Scientist: The target is a tRNA synthetase RNA-binding protein from Thermosipho, and the binder is a nanobody.

Target sequence: MRLDKFLKETRIIKRRTIAQQLAKNGKIIRNNIALKPASEIRSGDELELFLRSRFLKIRVLSEKEYEVIEEKKIWGG

Starting nanobody: QLQLVESGGGLVQAGGSMRLSCAASRNIEMMQLGWHRQAPGKQRELVAKIVFEFPFYADSVKGRFTISRDNTKNTVYLQMNSLKVEDTAVYYCAAIDENTTEWYWGQGTQVTVSS

In silico complex, binder last:
């Protein structure tokens, strides 16, 4: 499944175009590699997401499910 | 193609502080930057890394060390406080290009903490 679609379907990112922009800016990393919007996501993948106000590390469970492994917030501590 | 040069190491008393600097030869904004260390007879270990504005630390240094970076100066820093004898090691600046996964290493700087 495409990374940008996964982020939208799981509602990690509300809009697919925002998910595409984050990926293009190197903000979504798997195994130290920045993913592209069309990158294939599979069950078991661990993704690091560098969002505007927080860092989120997730494990992909399915096309619509994930678990949070780690989270850090910049604002609201 | 990326050169990393560490500075700021030396001898310090336990409980003291020291700041390491790492100058990069080109823009580091799109890199994961970090400090690793190797004590005598031990494996090199990650101490701290910074990805964008998010720092990450080894458990052994949390609350004592602070990593930061200045992209306008192509420099990454490690502020080390409350130093302990077990912090004695050669400290290496490291960078990984998130597009190529290529690693770059400095030559290291010695940090010696005396009791």
């Amino acid at each position: 499944m495409r990374l940008d679609k996964f982020l939208k379907e799981t509602r990690i990112i509300k809009r697919r175009t925002i998910a595409q922009q984050l990926a293009k800016n190197g903000k979504i990393i798997r195994n130290n590699i920045a993913l592209k919007p069309a990158s294939e996501i599979r069950s078991g993948d661990e993704l690091e997401l560098f969002l505007r106000s927080r860092f989120l590390k997730i494990r992909v469970l399915s096309e619509k499910e994930y678990e949070v492994i780690e989270e850090k917030k910049i604002w609201g501590g | 193609q990326l050169q990393l040069v560490e500075s700021g190491g030396g001898l310090v008393q336990a409980g003291g502080s020291m700041r390491l600097s790492c100058a990069a030869s080109r823009n580091i904004e799109m890199m994961q930057l970090g400090w690793h260390r190797q004590a005598p007879g031990k494996q090199r270990e990650l101490v701290a890394k910074i990805v964008f504005e998010f720092p990450f630390y080894a458990d052994s240094v949390k609350g004592r060390f602070t990593i930061s970076r200045d992209n306008t100066k192509n420099t990454v820093y490690l502020q080390m406080n409350s130093l302990k004898v077990e912090d004695t090691a050669v400290y290496y600046c490291a960078a990984i290009d998130e597009n190529t996964t290529e690693w770059y290493w400095g030559q290291g700087t010695q940090v010696t903490v005396s009791s």

Where is the binding site?

Colleague: It spans the target's stretch from Asn25 to Ala34, along with strands and loops around Glu48, Phe50, Phe55 and Lys72. Numbering runs sequentially along each chain, with no antibody scheme. All structures and outcomes here come from computation, so they are plausible but untested by experiment.

Scientist: What does E98L, in CDR3, do to the starting design?

Colleague: It is expected to enhance affinity greatly. Glu98 rests against the target's Ala34 and shares a backbone hydrogen bond with it. Leucine keeps that bond and packs against the target's Ile29 and Asn32, suggesting that this spot prefers a nonpolar side chain to a charge. The mutant becomes the template, the design that subsequent mutations are made on and compared with.

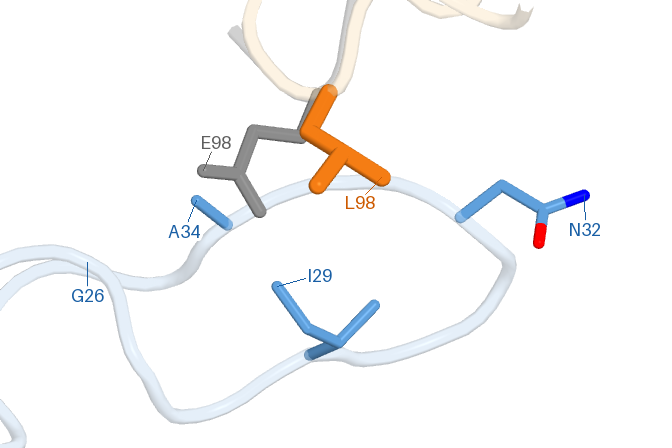
E98L with target Gly26, Ile29, Asn32 and Ala34; the old side chain is gray, the new one orange and the target's residues blue. These views use one predicted model apiece and draw its polar contacts as dashes; only those that persist from model to model count as bonds in the text.

Scientist: How about M30L, in CDR1?

Colleague: That mutant is inferior by the score. Met30 grazes the target's Asn25, Gly26 and Ala34, whereas leucine makes no lasting contact. The longer, more flexible methionine may simply reach better.

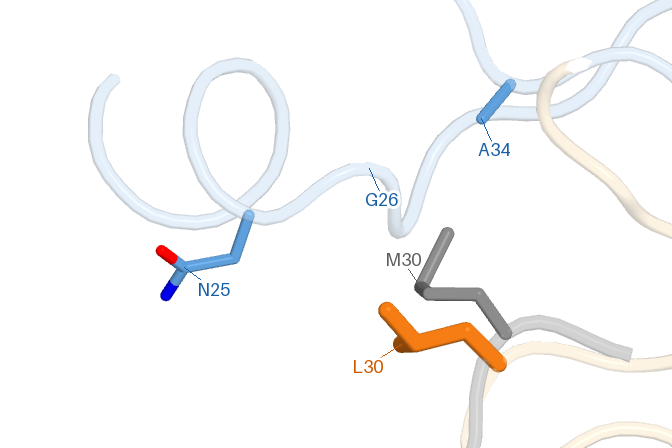
M30L beside target Asn25, Gly26 and Ala34.

Scientist: And Q32K, in the same loop?

Colleague: This mutation is expected to enhance affinity. The binder's Gln32 only brushes the target's Asn32. Lysine packs against that residue, hydrogen-bonds to it and forms a salt bridge with the target's Glu48. Its length and positive charge probably both help, and Lys32 joins the template.

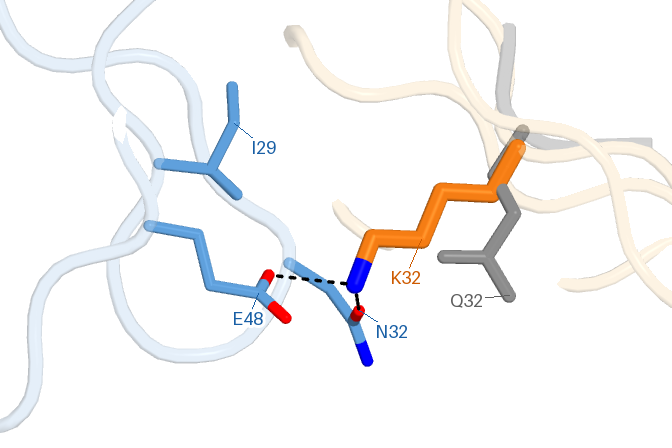
Q32K with target Ile29, Asn32 and Glu48.

Scientist: What happens with T101G, in CDR3?

Colleague: It is superior by the score and is carried forward. Threonine lies against the target's Ile33, while glycine only skims Asn32 and Ile33. Elsewhere, the binder's Phe56 gains contact with the target's Lys72. Removing the side chain may relieve crowding, or let the loop bend in a way that other residues resist.

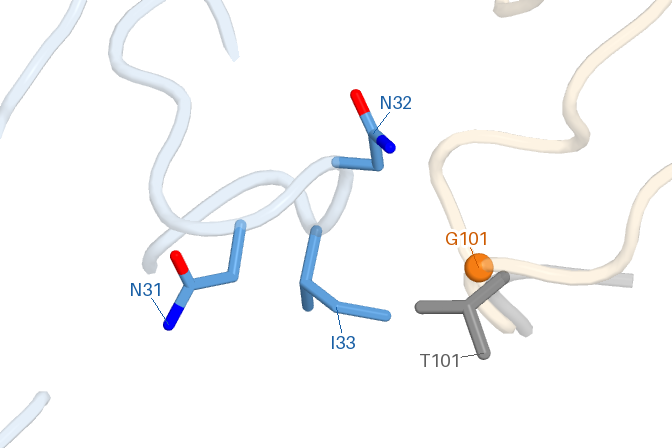
T101G near target Asn31, Asn32 and Ile33.

Scientist: What if K32E reverses the charge in CDR1?

Colleague: Affinity is expected to fall. The hydrogen bond to the target's Asn32 and the salt bridge to its Glu48 both disappear. Glutamate may also be repelled by Glu48, which fits lysine's advantage over both the neutral and the acidic residue.

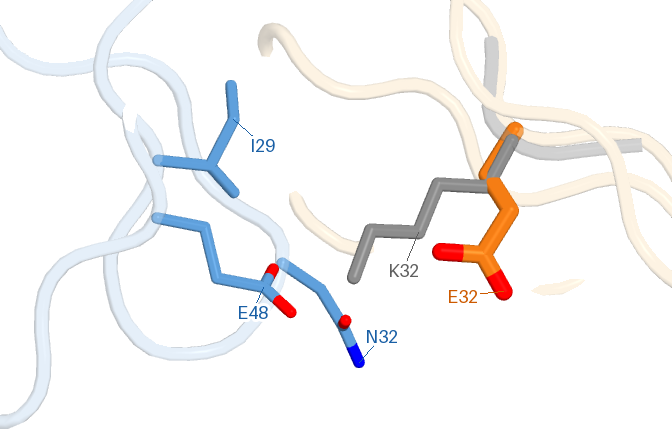
K32E with target Ile29, Asn32 and Glu48.

Scientist: And L98E, restoring the starting residue?

Colleague: By the score, it is far inferior. Glutamate retains the backbone bond to the target's Ala34 and contact with Ile29, but no longer packs against Asn32. Since both residues make the bond, the likely cost is a charged group beside nonpolar Ile29.

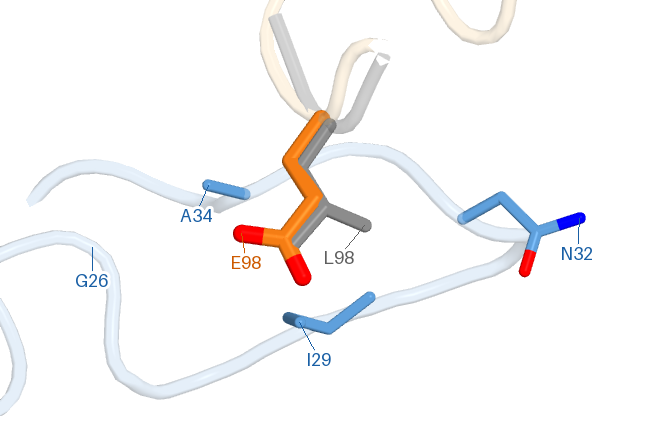
L98E among target Gly26, Ile29, Asn32 and Ala34.

Scientist: How does P55A fare, in CDR2?

Colleague: Predicted affinity is about the same, so the template keeps proline. Both residues hydrogen-bond to the target's Lys72 through their backbone, an interaction that apparently does not need the proline ring.

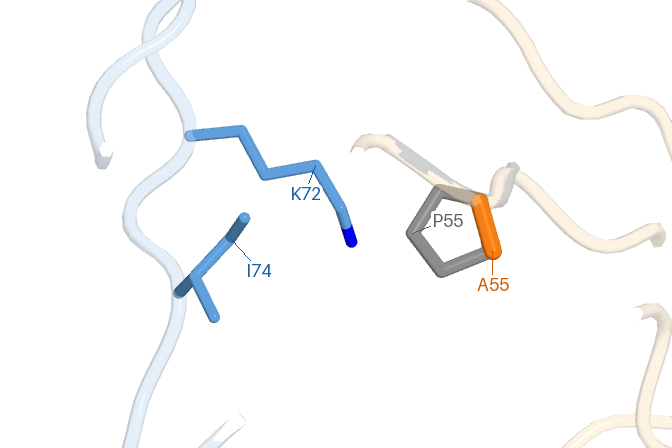
P55A beside target Lys72 and Ile74.

Scientist: What does G101L do, back in CDR3?

Colleague: It is expected to reduce affinity sharply. Leucine presses against the target's Asn32 and Ile33, which glycine hardly meets. However, the binder's Lys32 loses its salt bridge with the target's Glu48, and the binder's Phe56 loses contact with the target's Lys72. The added bulk may shift the whole nanobody.

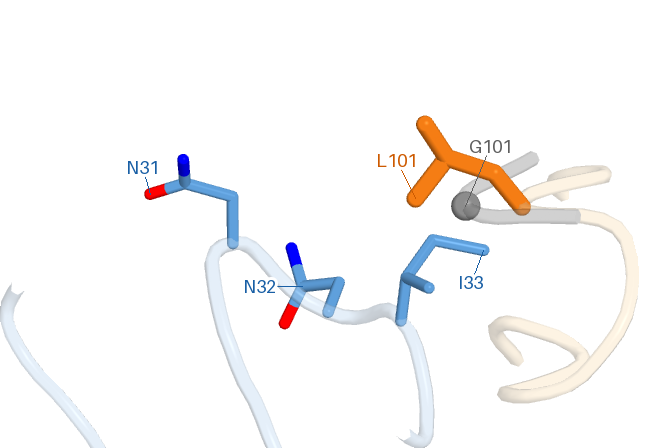
G101L near target Asn31, Asn32 and Ile33.

Scientist: And G101I?

Colleague: This mutant is also far inferior by the score. Isoleucine rests on the target's Ile33, and the salt bridge to the target's Glu48 is again lost. Threonine, leucine and isoleucine all make more local contact than glycine yet fare worse, suggesting that room or flexibility matters more here.

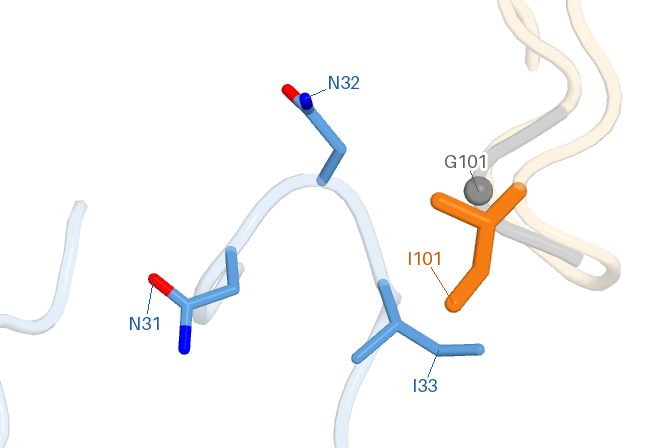
G101I with target Asn31, Asn32 and Ile33.

Scientist: What about I96R, also in CDR3?

Colleague: The mutation is expected to reduce affinity. Isoleucine and arginine both sit against the target's Asn32, so the contacts do not explain it. One possibility is the cost of partly shielding a charge from water without a new partner.

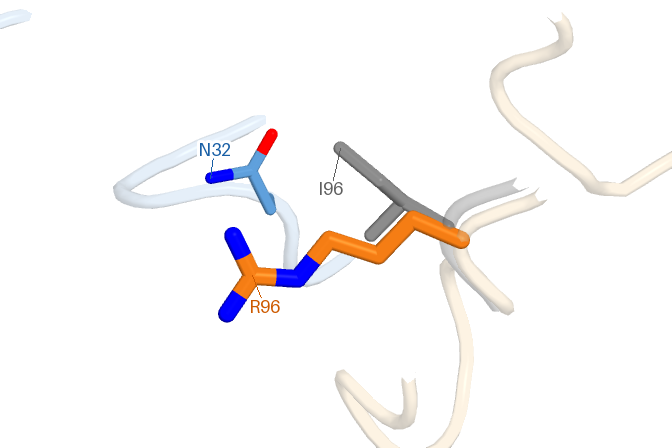
I96R beside target Asn32.

Scientist: How does a small polar residue do in CDR2, with P55S?

Colleague: It is roughly level with the template by the score, and proline stays. Serine preserves the backbone bond to the target's Lys72. The binder's neighboring Phe56 loses contact with the target's Phe50, at no evident cost.

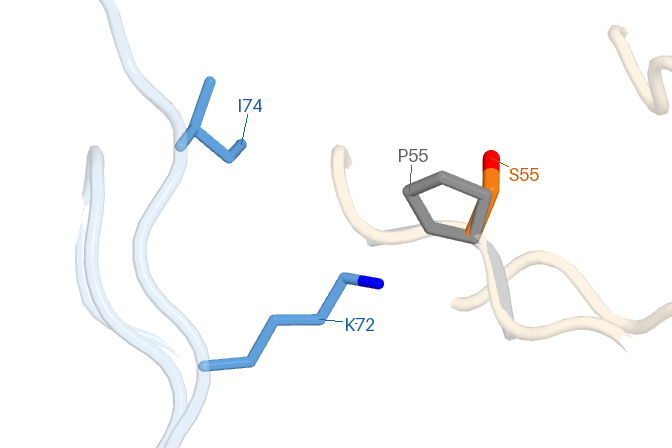
P55S near target Lys72 and Ile74.

Scientist: And a longer one, with P55Q?

Colleague: Little change in affinity is expected, and the template stands. Glutamine makes the same backbone bond to the target's Lys72. With proline, alanine, serine and glutamine performing alike, the position seems to contribute through its main chain.

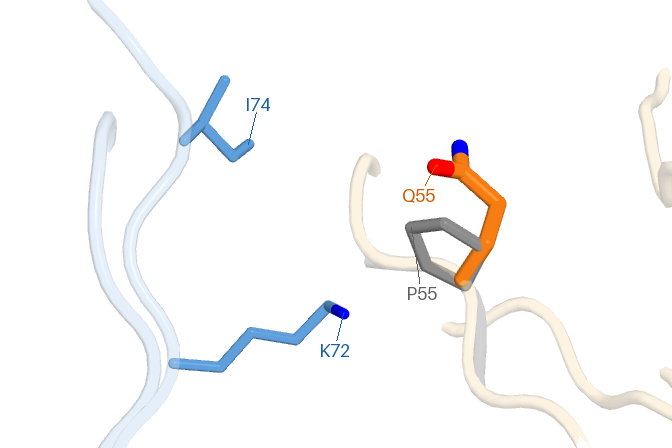
P55Q with target Lys72 and Ile74.

Scientist: What comes of F54M, next door?

Colleague: The two are comparable by the score, so phenylalanine is retained. The binder's Phe54 contacts the target's Phe50, Leu51, Ser53, Arg54, Phe55 and Ile74. Methionine gives up Leu51 and Ser53, keeps the rest and adds Lys72. A flexible hydrophobic chain apparently covers this patch about as well as a ring.

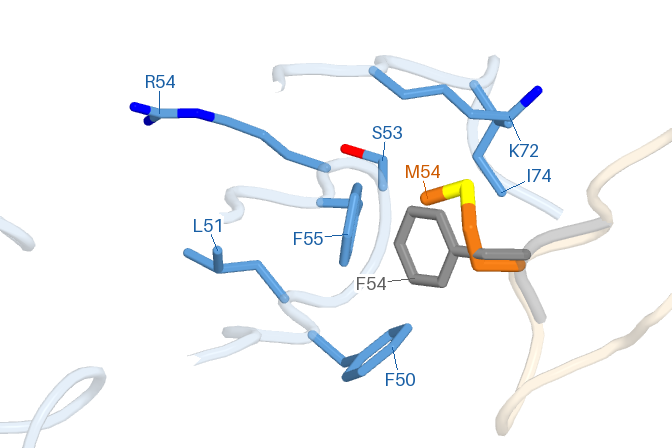
F54M among target Phe50, Leu51, Ser53, Arg54, Phe55, Lys72 and Ile74.

Scientist: What does V51Y do in that loop?

Colleague: It is expected to reduce affinity substantially. Valine sits against the target's Phe50. Tyrosine keeps that contact and reaches the target's Ile29, but the binder's Phe54 parts from the target's Leu51. The large ring may fit poorly in valine's place and disturb CDR2.

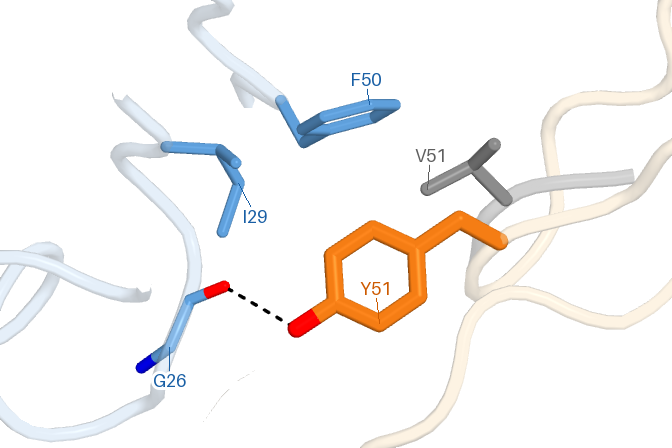
V51Y with target Gly26, Ile29 and Phe50.

Scientist: And D97L, in CDR3?

Colleague: Predicted affinity hardly moves, and aspartate remains. Either residue makes only glancing contact with the target's Asn32, so a hydrophobic side chain probably has little surface to bury here.

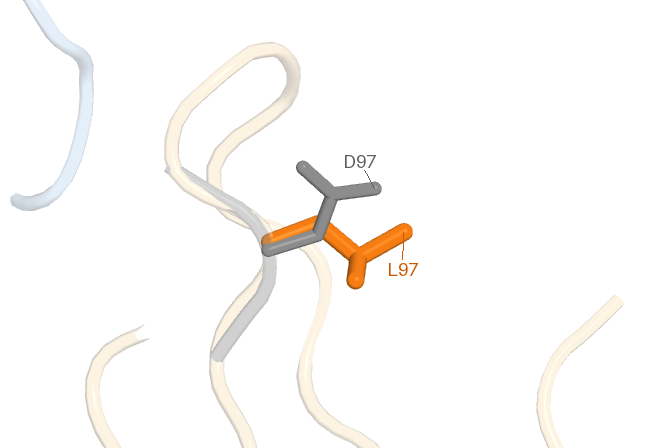
D97L, with no target residue close enough to be drawn.

Scientist: How does F56K turn out, in CDR2?

Colleague: It is inferior by the score. The binder's Phe56 nestles against the target's Phe50, Phe55 and Lys72. Lysine exchanges that packing for a salt bridge with the target's Glu70, while the binder's Lys32 loses its own bridge to the target's Glu48. The new charge pair seems unable to repay those losses.

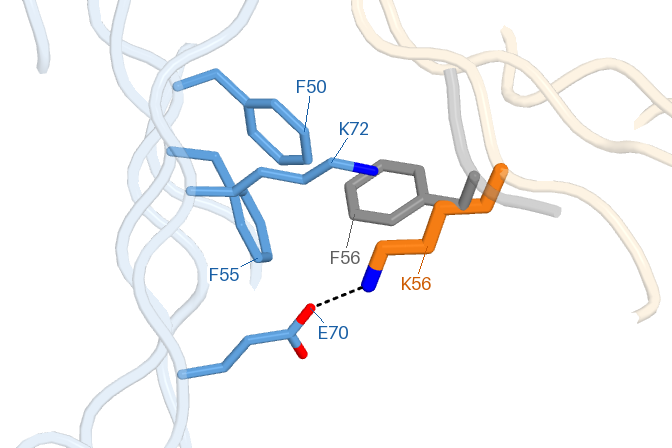
F56K among target Phe50, Phe55, Glu70 and Lys72.

Scientist: What about F52L, in the same loop?

Colleague: A large drop in affinity is expected. Both residues contact the target's Lys27 and Phe50, but their surroundings change. The binder's Met30 loses the target's Gly26, and the binder's Phe54 loses the target's Leu51 and Ser53, although the binder's Lys32 picks up the target's Ile29. The broad, flat ring may help seat the nearby loops in a way leucine cannot.

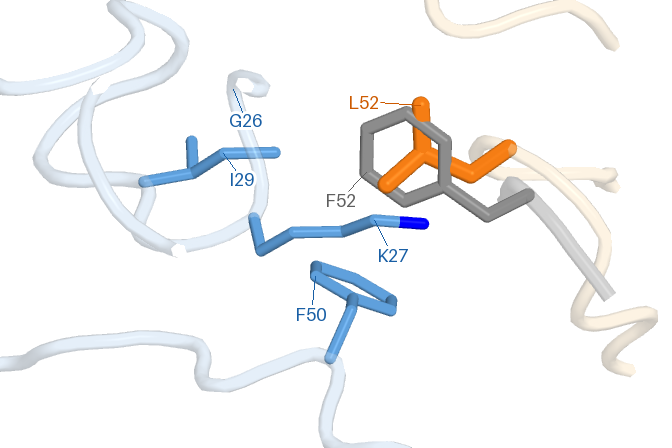
F52L with target Gly26, Lys27, Ile29 and Phe50.

Scientist: Which design is best overall?

Colleague: The template carrying E98L, Q32K and T101G. It is far superior to the starting nanobody by the score, and its interface is predicted with confidence.

Final sequence: QLQLVESGGGLVQAGGSMRLSCAASRNIEMMKLGWHRQAPGKQRELVAKIVFEFPFYADSVKGRFTISRDNTKNTVYLQMNSLKVEDTAVYYCAAIDLNTGEWYWGQGTQVTVSS

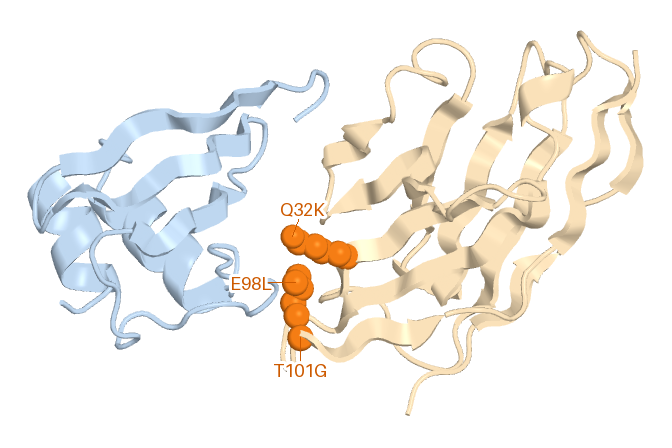
The whole final complex, with the target pale blue, the binder pale orange and the side chains that differ from the start as orange spheres.

Scientist: So what does this target want from a binder?

Colleague: The predictions favor a hydrophobic CDR2 over the target's Phe50 and Phe55, with compact Val51, aromatic Phe52 and Phe56, and either phenylalanine or methionine at binder position 54. Binder position 55 bonds through its backbone and accepts varied side chains.

Around the target's Asn32, they favor a binder with nonpolar Ile96 and Leu98, flexible Met30, glycine at 101 and a positive Lys32 that reaches the target's Glu48. They disfavor acidic residues at binder positions 32 and 98, basic replacements at 56 and 96, leucine at 30 and 52, and added bulk at 51 and 101, where extra local contact comes with losses elsewhere in the interface.